Antibody Fv variants against bacillithiol system protein YtxJ

The target is bacillithiol system protein YtxJ from Cytophagales: MSYPLNWKSLDTIEEFDRLVETSRDKPALIFKHRPSSPESTHALQTLEADWSISPENLDLYMVDVMKDKDVAEAVTDMAGVINEYPQVLLFADGVTMYDESREMISVKKIKLALKIINRTFKWMETRV

The starting heavy and light chains, each numbered sequentially: VH: QVQLQESGPGLVKPSETLSLTCTVSGFSVSDFEHHWVRQAPGKGLEWLGVIYASGEAAYNTPFTSRLTISVDTSKNQFSLKLSSVTAADTAVYYCARLNSMAFDHWGQGTLVTVSS VL: EIVLTQSPDFQSVTPKEKVTITCRASQSVDIYLHWYQQKPDQSPKLLIKHATTLESGIPSRFSGSGSGTDFTLTINSLEAEDAATYYCQQSYSPPYTFGQGTKLEIK

The two are predicted to dock like this:
């Protein structure tokens, strides 16, 4: 199954802060990209070719790690992970729920993370 | 830098309420999910529950009737209350931060003894 | 509830030897299996997240492998400081659960 991809640029720290807050209502994925890197471009192309996640379930953001270095650093500082590229980070409920880097990035793993997030929220509803 | 620290009474009488506070520093308590885990002397680790960034809490099944987890964002703290304690509740209590679905930082732990 | 069973419960080891600890889950946890080290009188310390990803600051002699139900923590060339209890833990599905622990001692 294939869905259109609509990457939104994450250019400022204010946009990142807002992404974190809106993740309380809908999960958001950040792809940290270096366009001049063949590895980073290949990972993005593979992700797009295999993409099967409905846009109603996930918002997509991209950070150019060289152009917007301060945003890339803020993202990884908040997430408490090593600053790498290519790297994906999945935010839900205002926190980082999943991260993956380099050749390990895959649509299958992102879908699994979303499944776990949804299962956790459903379990929470029965325990409140 | 990133630090969690438990505080509270080390001795609690049976049938009373165990109350602990975790103070976090180097990050905002509202930026991560926070969990309580305990370890009875000489035993393994037992997950107790979580406080989500939303302020909602959820508890492991054996504790749903006795456990309350709460957060105070103005003090950068979250807390645990466990009512009606018995000797079986004697344990080291840890607070921990969840990051990318793993507990990346833990408090030092505090021993709570339930005894007459 | 997902039960994690570690093997062995206890192992006495010689420095510089390779050590293997296993964790078996009662049902698939995919890659959401993590390894912690707990030294005496200390809190647990995250070693490996997501089955294979080494946490920042952890020596490269530690590695993890597996997915699904069968997982392994490996210490290549054991150091004396590695004497500790090791726990696996799953975050695939709440309630989160830990293995019973594997205690390593130096011979």
């Amino acid at each position: 199954m294939s869905y259109p991809l609509n990457w939104k640029s994450l250019d400022t720290i204010e946009e990142f802060d807002r992404l974190v807050e809106t993740s309380r209502d809908k999960p958001a994925l950040i792809f940290k990209h270096r366009p001049s890197s063949p590895e980073s471009t290949h990972a993005l192309q593979t992700l797009e070719a295999d993409w099967s996640i409905s846009p109603e379930n996930l918002d997509l953001y991209m950070v150019d790690v060289m152009k917007d270095k301060d945003v890339a650093e803020a993202v990884t500082d908040m997430a408490g992970v090593i600053n790498e590229y290519p790297q994906v980070l999945l935010f839900a409920d205002g926190v980082t729920m999943y991260d993956e880097s380099r050749e390990m990035i895959s649509v299958k793993k992102i879908k699994l993370a979303l499944k776990i997030i949804n299962r956790t929220f459903k379990w929470m509803e029965t325990r409140v | 830098q990133v630090q969690l620290q438990e505080s509270g009474p080390g001795l609690v009488k049976p049938s009373e309420t165990l109350s602990l506070t975790c103070t976090v520093s180097g990050f905002s308590v509202s930026d991560f999910e926070h969990h309580w885990v305990r370890q009875a002397p000489g035993k393994g680790l037992e997950w107790l529950g979580v406080i989500y960034a939303s302020g909602e809490a959820a508890y492991n099944t054996p504790f749903t009737s006795r456990l309350t987890i709460s957060v105070d964002t103005s003090k950068n703290q979250f807390s645990l209350k466990l009512s009606s304690v018995t000797a079986a509740d004697t344990a080291v209590y840890y607070c921990a931060r969840l990051n990318s679905m793993a507990f990346d930082h833990w408090g030092q732990g505090t021993l709570v003894t339930v005894s007459s | 509830e997902i039960v994690l069973t570690q093997s062995p419960d206890f192992q006495s080891v010689t420095p510089k030897e390779k050590v293997t600890i296993t964790c078996r889950a009662s049902q698939s946890v995919d890659i959401y299996l993590h390894w912690y080290q707990q030294k005496p009188d200390q809190s647990p310390k995250l070693l490996i997240k997501h089955a294979t990803t080494l946490e920042s600051g952890i020596p490269s002699r530690f590695s993890g492998s597996g997915s699904g139900t069968d997982f392994t923590l490996t210490i290549n060339s054991l150091e004396a400081e590695d004497a500790a209890t090791y726990y696996c833990q799953q975050s695939y599905s709440p309630p989160y659960t830990f293995g019973q622990g594997t205690k390593l001692e130096i011979k």

Every structure and effect reported here is a computed prediction, not a measurement.

1. With heavy serine 100 changed to threonine, the modelled complex appears less stable than the starting design. Serine hydrogen-bonds to target Asp99 and pairs backbone to backbone with target Thr96. The mutant cannot be placed reliably, so crowding by the added methyl group is only a possible explanation.

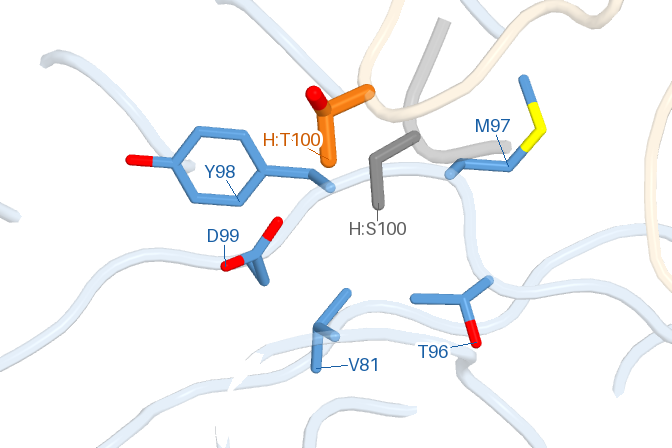
Heavy serine 100 (gray) to threonine (orange), with target Thr96, Tyr98 and Asp99 in blue. In every panel, a dashed line is a polar contact in that particular model; the text counts only contacts that most of the models share.

2. In the light tyrosine 92 to arginine mutant, the predicted hold on the target is far weaker. Tyrosine rests against target Ile116 and Arg119 and hydrogen-bonds to the latter. No dependable binding geometry emerges, plausibly because a positive charge replaces the ring beside a positive target residue.

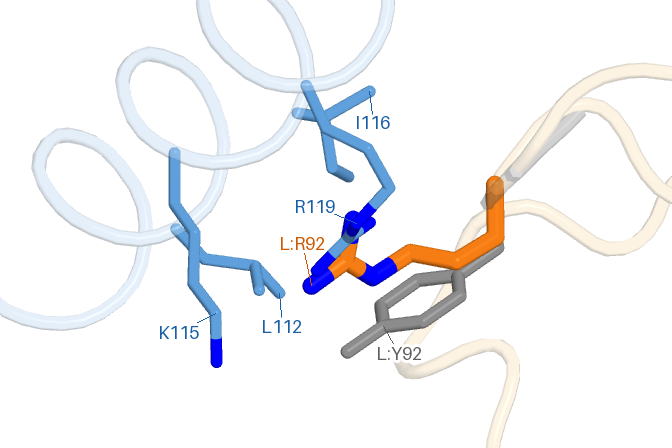
Light tyrosine 92 to arginine, overlaid on the earlier pose beside target Ile116 and Arg119.

3. The computed verdict on heavy tyrosine 52 to phenylalanine is improved binding, and this mutant becomes the working design. Tyrosine touches target Thr120 and Met124, while phenylalanine keeps only Met124. The contacts alone do not explain the gain, though shedding a hydroxyl may suit the nonpolar methionine.

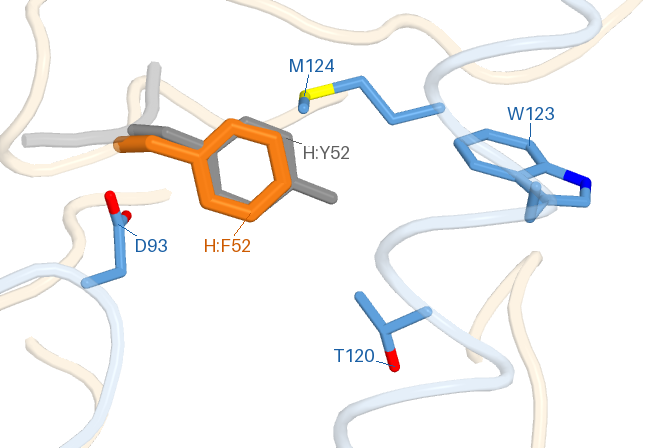
Heavy tyrosine 52 to phenylalanine, near target Thr120 and Met124.

4. With light tyrosine 92 changed to lysine, the binder is predicted to fall far short of the working design. Its position on the target becomes uncertain. Like arginine, lysine removes the ring that covers target Ile116 and may be repelled by target Arg119.

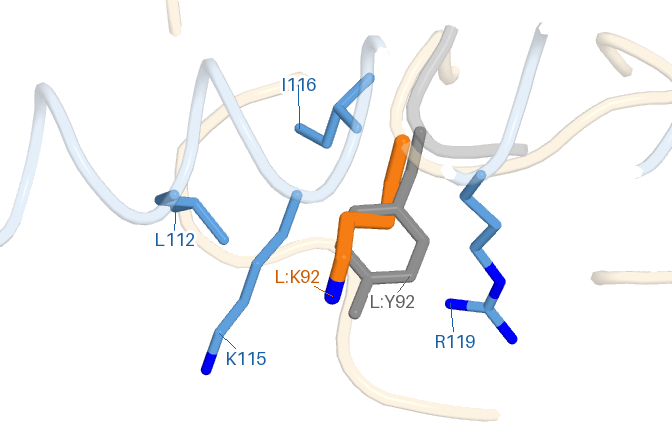
Light tyrosine 92 to lysine, near target Lys115, Ile116 and Arg119.

5. Carrying light tyrosine 92 to tryptophan, the modelled complex appears less stable than the working design. Tryptophan retains the packing and the backbone hydrogen bond, and also reaches target Leu112 and Lys115, but loses the other hydrogen bond to target Arg119. The milder setback suggests that an aromatic ring does part of the job and tyrosine's hydroxyl adds to it.

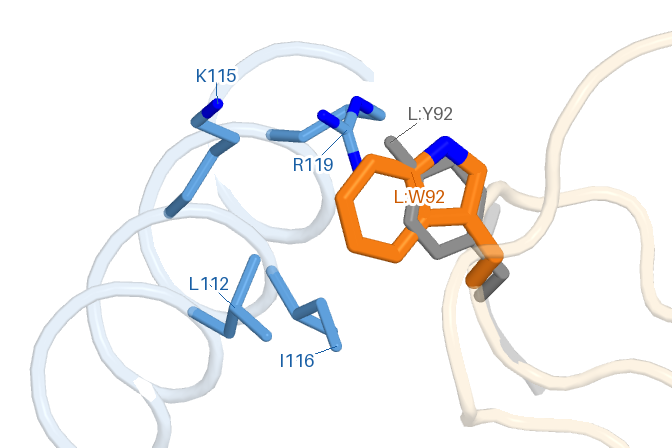
Light tyrosine 92 to tryptophan, with target Leu112, Lys115, Ile116 and Arg119.

6. In the light tyrosine 92 to glutamate mutant, the expected hold is much weaker. An acid could in principle pair with target Arg119, yet no trustworthy arrangement results. Both charges fare badly here, so losing tyrosine's packing and hydrogen bonding is a likelier common cause than repulsion.

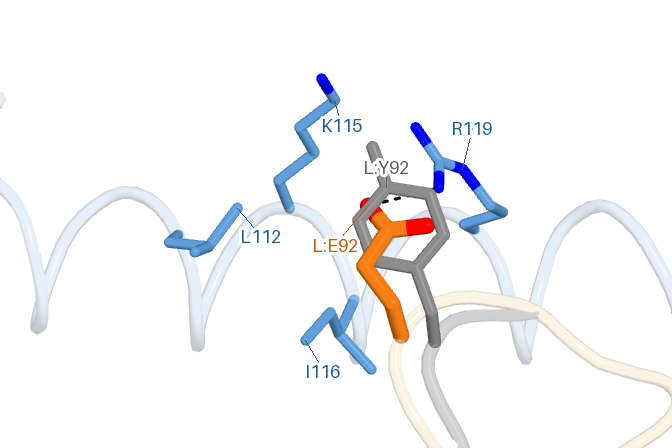
Light tyrosine 92 to glutamate, beside target Ile116 and Arg119.

7. The verdict on light aspartate 30 to leucine is sharply reduced predicted binding. Leucine keeps the contact with target Leu112 and adds Lys115. Among other shifts, light Tyr32 trades target Leu112 for Ala113, and light Tyr92 loses its backbone hydrogen bond to target Arg119. This rearrangement, or removing a negative charge near the target lysine, may outweigh the added contacts.

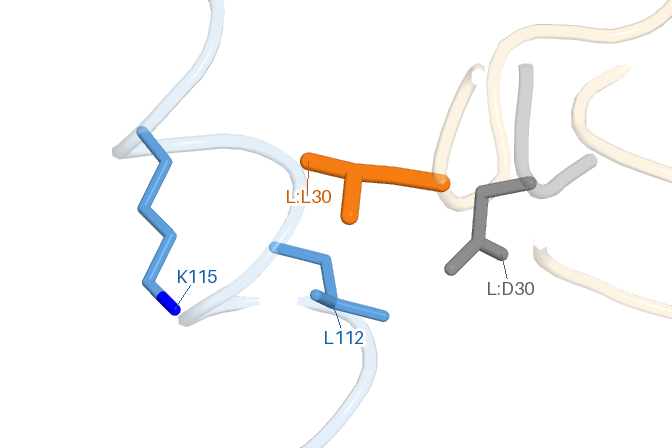
Light aspartate 30 to leucine, with target Leu112 and Lys115.

8. With light serine 93 changed to arginine, the binder is expected to underperform the working design. Serine only grazes target Arg119, whereas arginine lies against it. Bringing two positive charges together probably costs more than the contact returns.

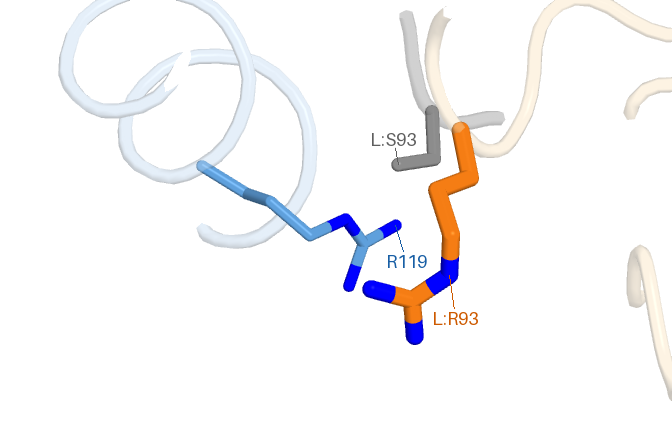
Light serine 93 to arginine, next to target Arg119.

9. Carrying heavy methionine 101 to phenylalanine, the modelled complex appears more stable than the working design, and the change is kept. Methionine only brushes target Met97 and Ile116, while the ring sits against both, plus Tyr98, Ala113 and Ile117. Filling this hydrophobic patch seems to outweigh losing a salt bridge (light Lys49 to target Asp99) and a hydrogen bond (heavy Asn99 to target Gly80).

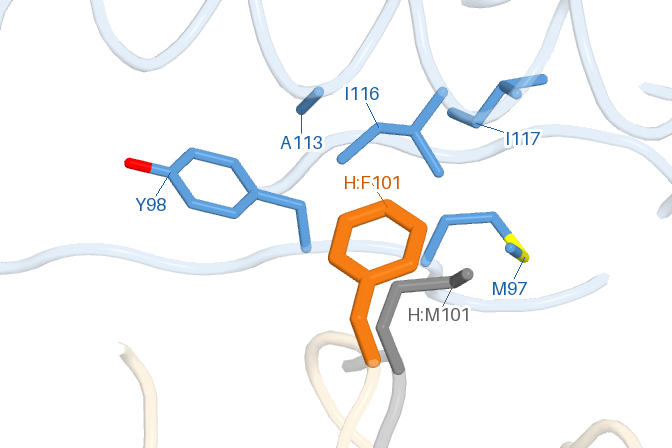
Heavy methionine 101 to phenylalanine, among target Met97, Tyr98, Ala113, Ile116 and Ile117.

10. In the heavy asparagine 99 to lysine mutant, the predicted hold is stronger, and lysine joins the working design. Asparagine at this stage makes only glancing contact with target Ala79, Gly80, Val81 and Asp99. Lysine hydrogen-bonds to the backbone of target Gly80, probably because its longer side chain reaches that loop more easily.

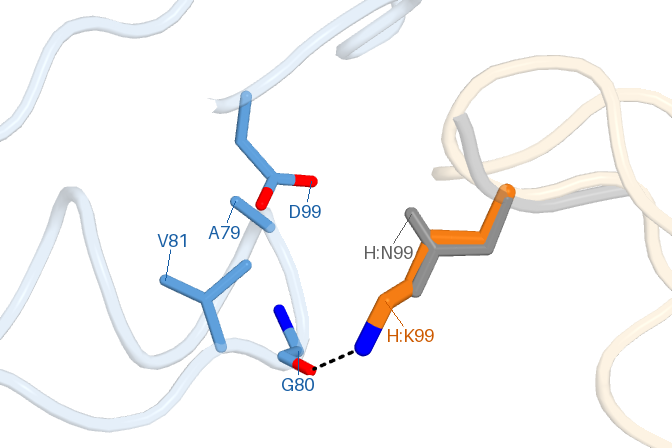
Heavy asparagine 99 to lysine, near target Ala79, Gly80 and Val81.

11. The computed verdict on light proline 94 to threonine is reduced binding. Proline lies along target Arg119, Thr120 and Trp123. Threonine gives up the first of these, and light Ile31 parts from target Leu112. The heavy chain gains contacts, but its Glu56 approaches the like-charged target Asp93. Proline's rigidity may help seat its loop against the helix.

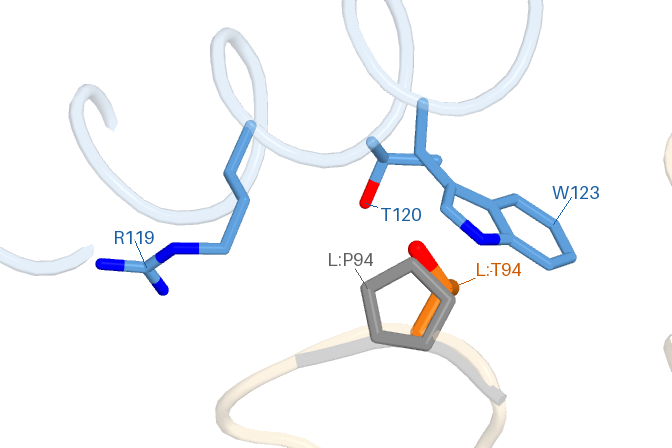
Light proline 94 to threonine, with target Arg119, Thr120 and Trp123.

12. With heavy alanine 58 changed to valine, the binder is predicted to trail the working design by a wide margin. Both residues touch target Trp123 and Met124, so the contacts leave the drop unexplained. There may be too little room for a branched side chain.

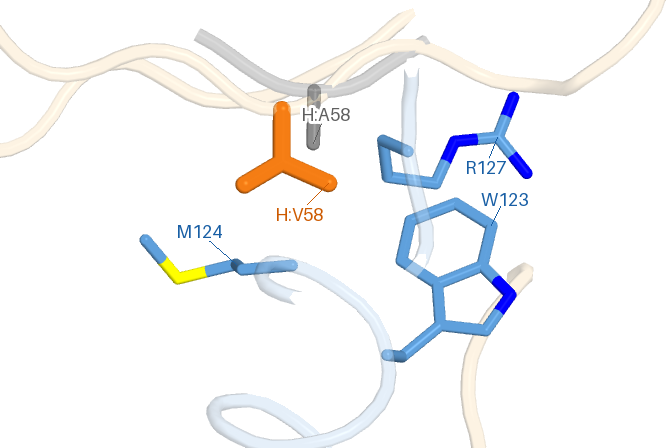
Heavy alanine 58 to valine, beside target Trp123, Met124 and Arg127.

13. Carrying heavy phenylalanine 32 to tryptophan, the modelled complex appears less stable than the working design. The larger ring keeps target Ala79 and adds Thr96. Heavy Phe52 gains target Phe121, but heavy Phe101 loses target Met97. The extra bulk may nudge neighbouring loops into a poorer fit.

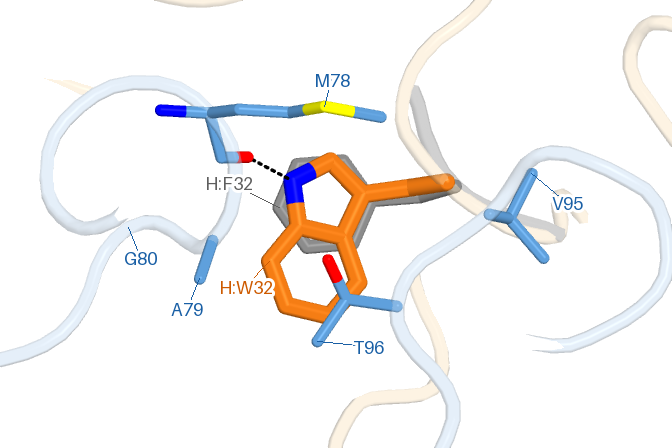
Heavy phenylalanine 32 to tryptophan, near target Ala79 and Thr96.

14. In the light tyrosine 32 to isoleucine mutant, the expected hold is stronger, and the change is carried forward. Tyrosine by now rests only on target Leu112, while isoleucine meets both Leu112 and Ile116. Light His50 also gains target Tyr98, although heavy Phe101 loses target Met97. A compact aliphatic group seems to fit this nonpolar helix face better.

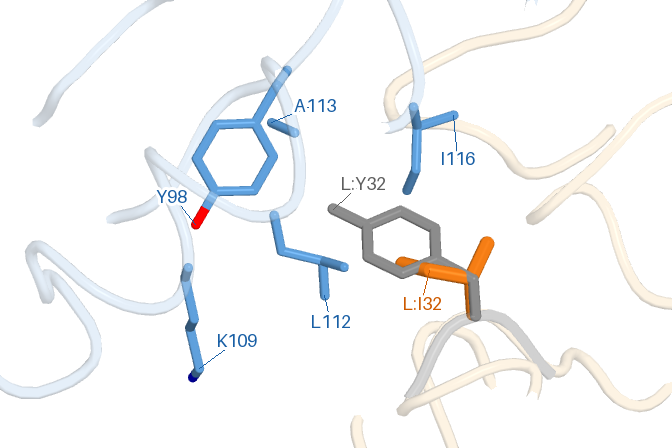
Light tyrosine 32 to isoleucine, with target Tyr98, Leu112 and Ile116.

15. The verdict on heavy serine 100 to valine is reduced predicted binding. Serine's hydrogen bond to the backbone of target Asp99 gives way to contact with target Tyr98, which heavy Phe101 and light His50 both lose. Since threonine retains a hydroxyl and also falls short, branching may be the shared problem.

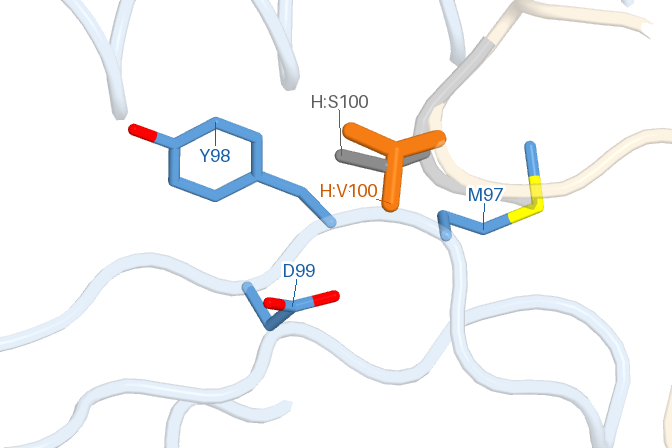
Heavy serine 100 to valine, near target Met97, Tyr98 and Asp99.

The best design of the series combines heavy tyrosine 52 to phenylalanine, heavy asparagine 99 to lysine, heavy methionine 101 to phenylalanine and light tyrosine 32 to isoleucine. It is predicted to bind far better than the starting design, with a confidently modelled interface.

Its sequence: VH: QVQLQESGPGLVKPSETLSLTCTVSGFSVSDFEHHWVRQAPGKGLEWLGVIFASGEAAYNTPFTSRLTISVDTSKNQFSLKLSSVTAADTAVYYCARLKSFAFDHWGQGTLVTVSS VL: EIVLTQSPDFQSVTPKEKVTITCRASQSVDIILHWYQQKPDQSPKLLIKHATTLESGIPSRFSGSGSGTDFTLTINSLEAEDAATYYCQQSYSPPYTFGQGTKLEIK

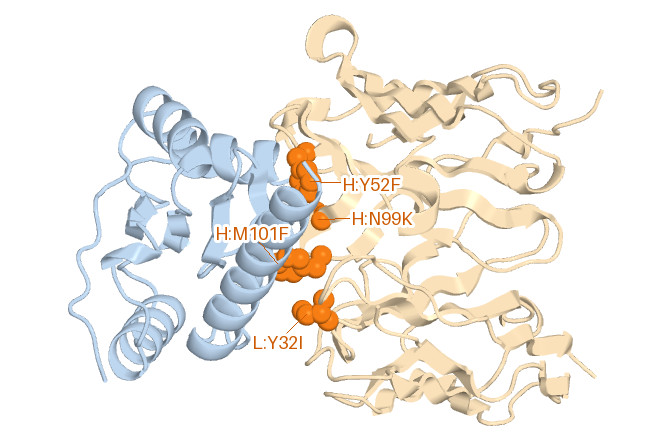
The whole final complex, with the target pale blue, the binder pale orange and the changed side chains as orange spheres.

The predictions favor a binder that covers the target's helical surface from Leu112 to Met124 with well-fitted nonpolar groups. Heavy 101 prefers phenylalanine, set between target Tyr98 and the helix residues Ala113, Ile116 and Ile117. Light 32 prefers isoleucine against target Leu112 and Ile116. Around target Thr120, Trp123 and Met124, the favored residues are phenylalanine at heavy 52, a small alanine at heavy 58 and proline at light 94.

Among the polar contacts, the predictions favor tyrosine at light 92, which combines packing with hydrogen bonds to target Lys115 and Arg119, and aspartate nearby at light 30. A long lysine at heavy 99 and a small serine at heavy 100 bond to the target backbone at Gly80 and Asp99, respectively. The results argue against either charge at light 92, arginine beside target Arg119, leucine at light 30, branching at heavy 58 or 100, and tryptophan at heavy 32 or light 92, even where such changes add contacts.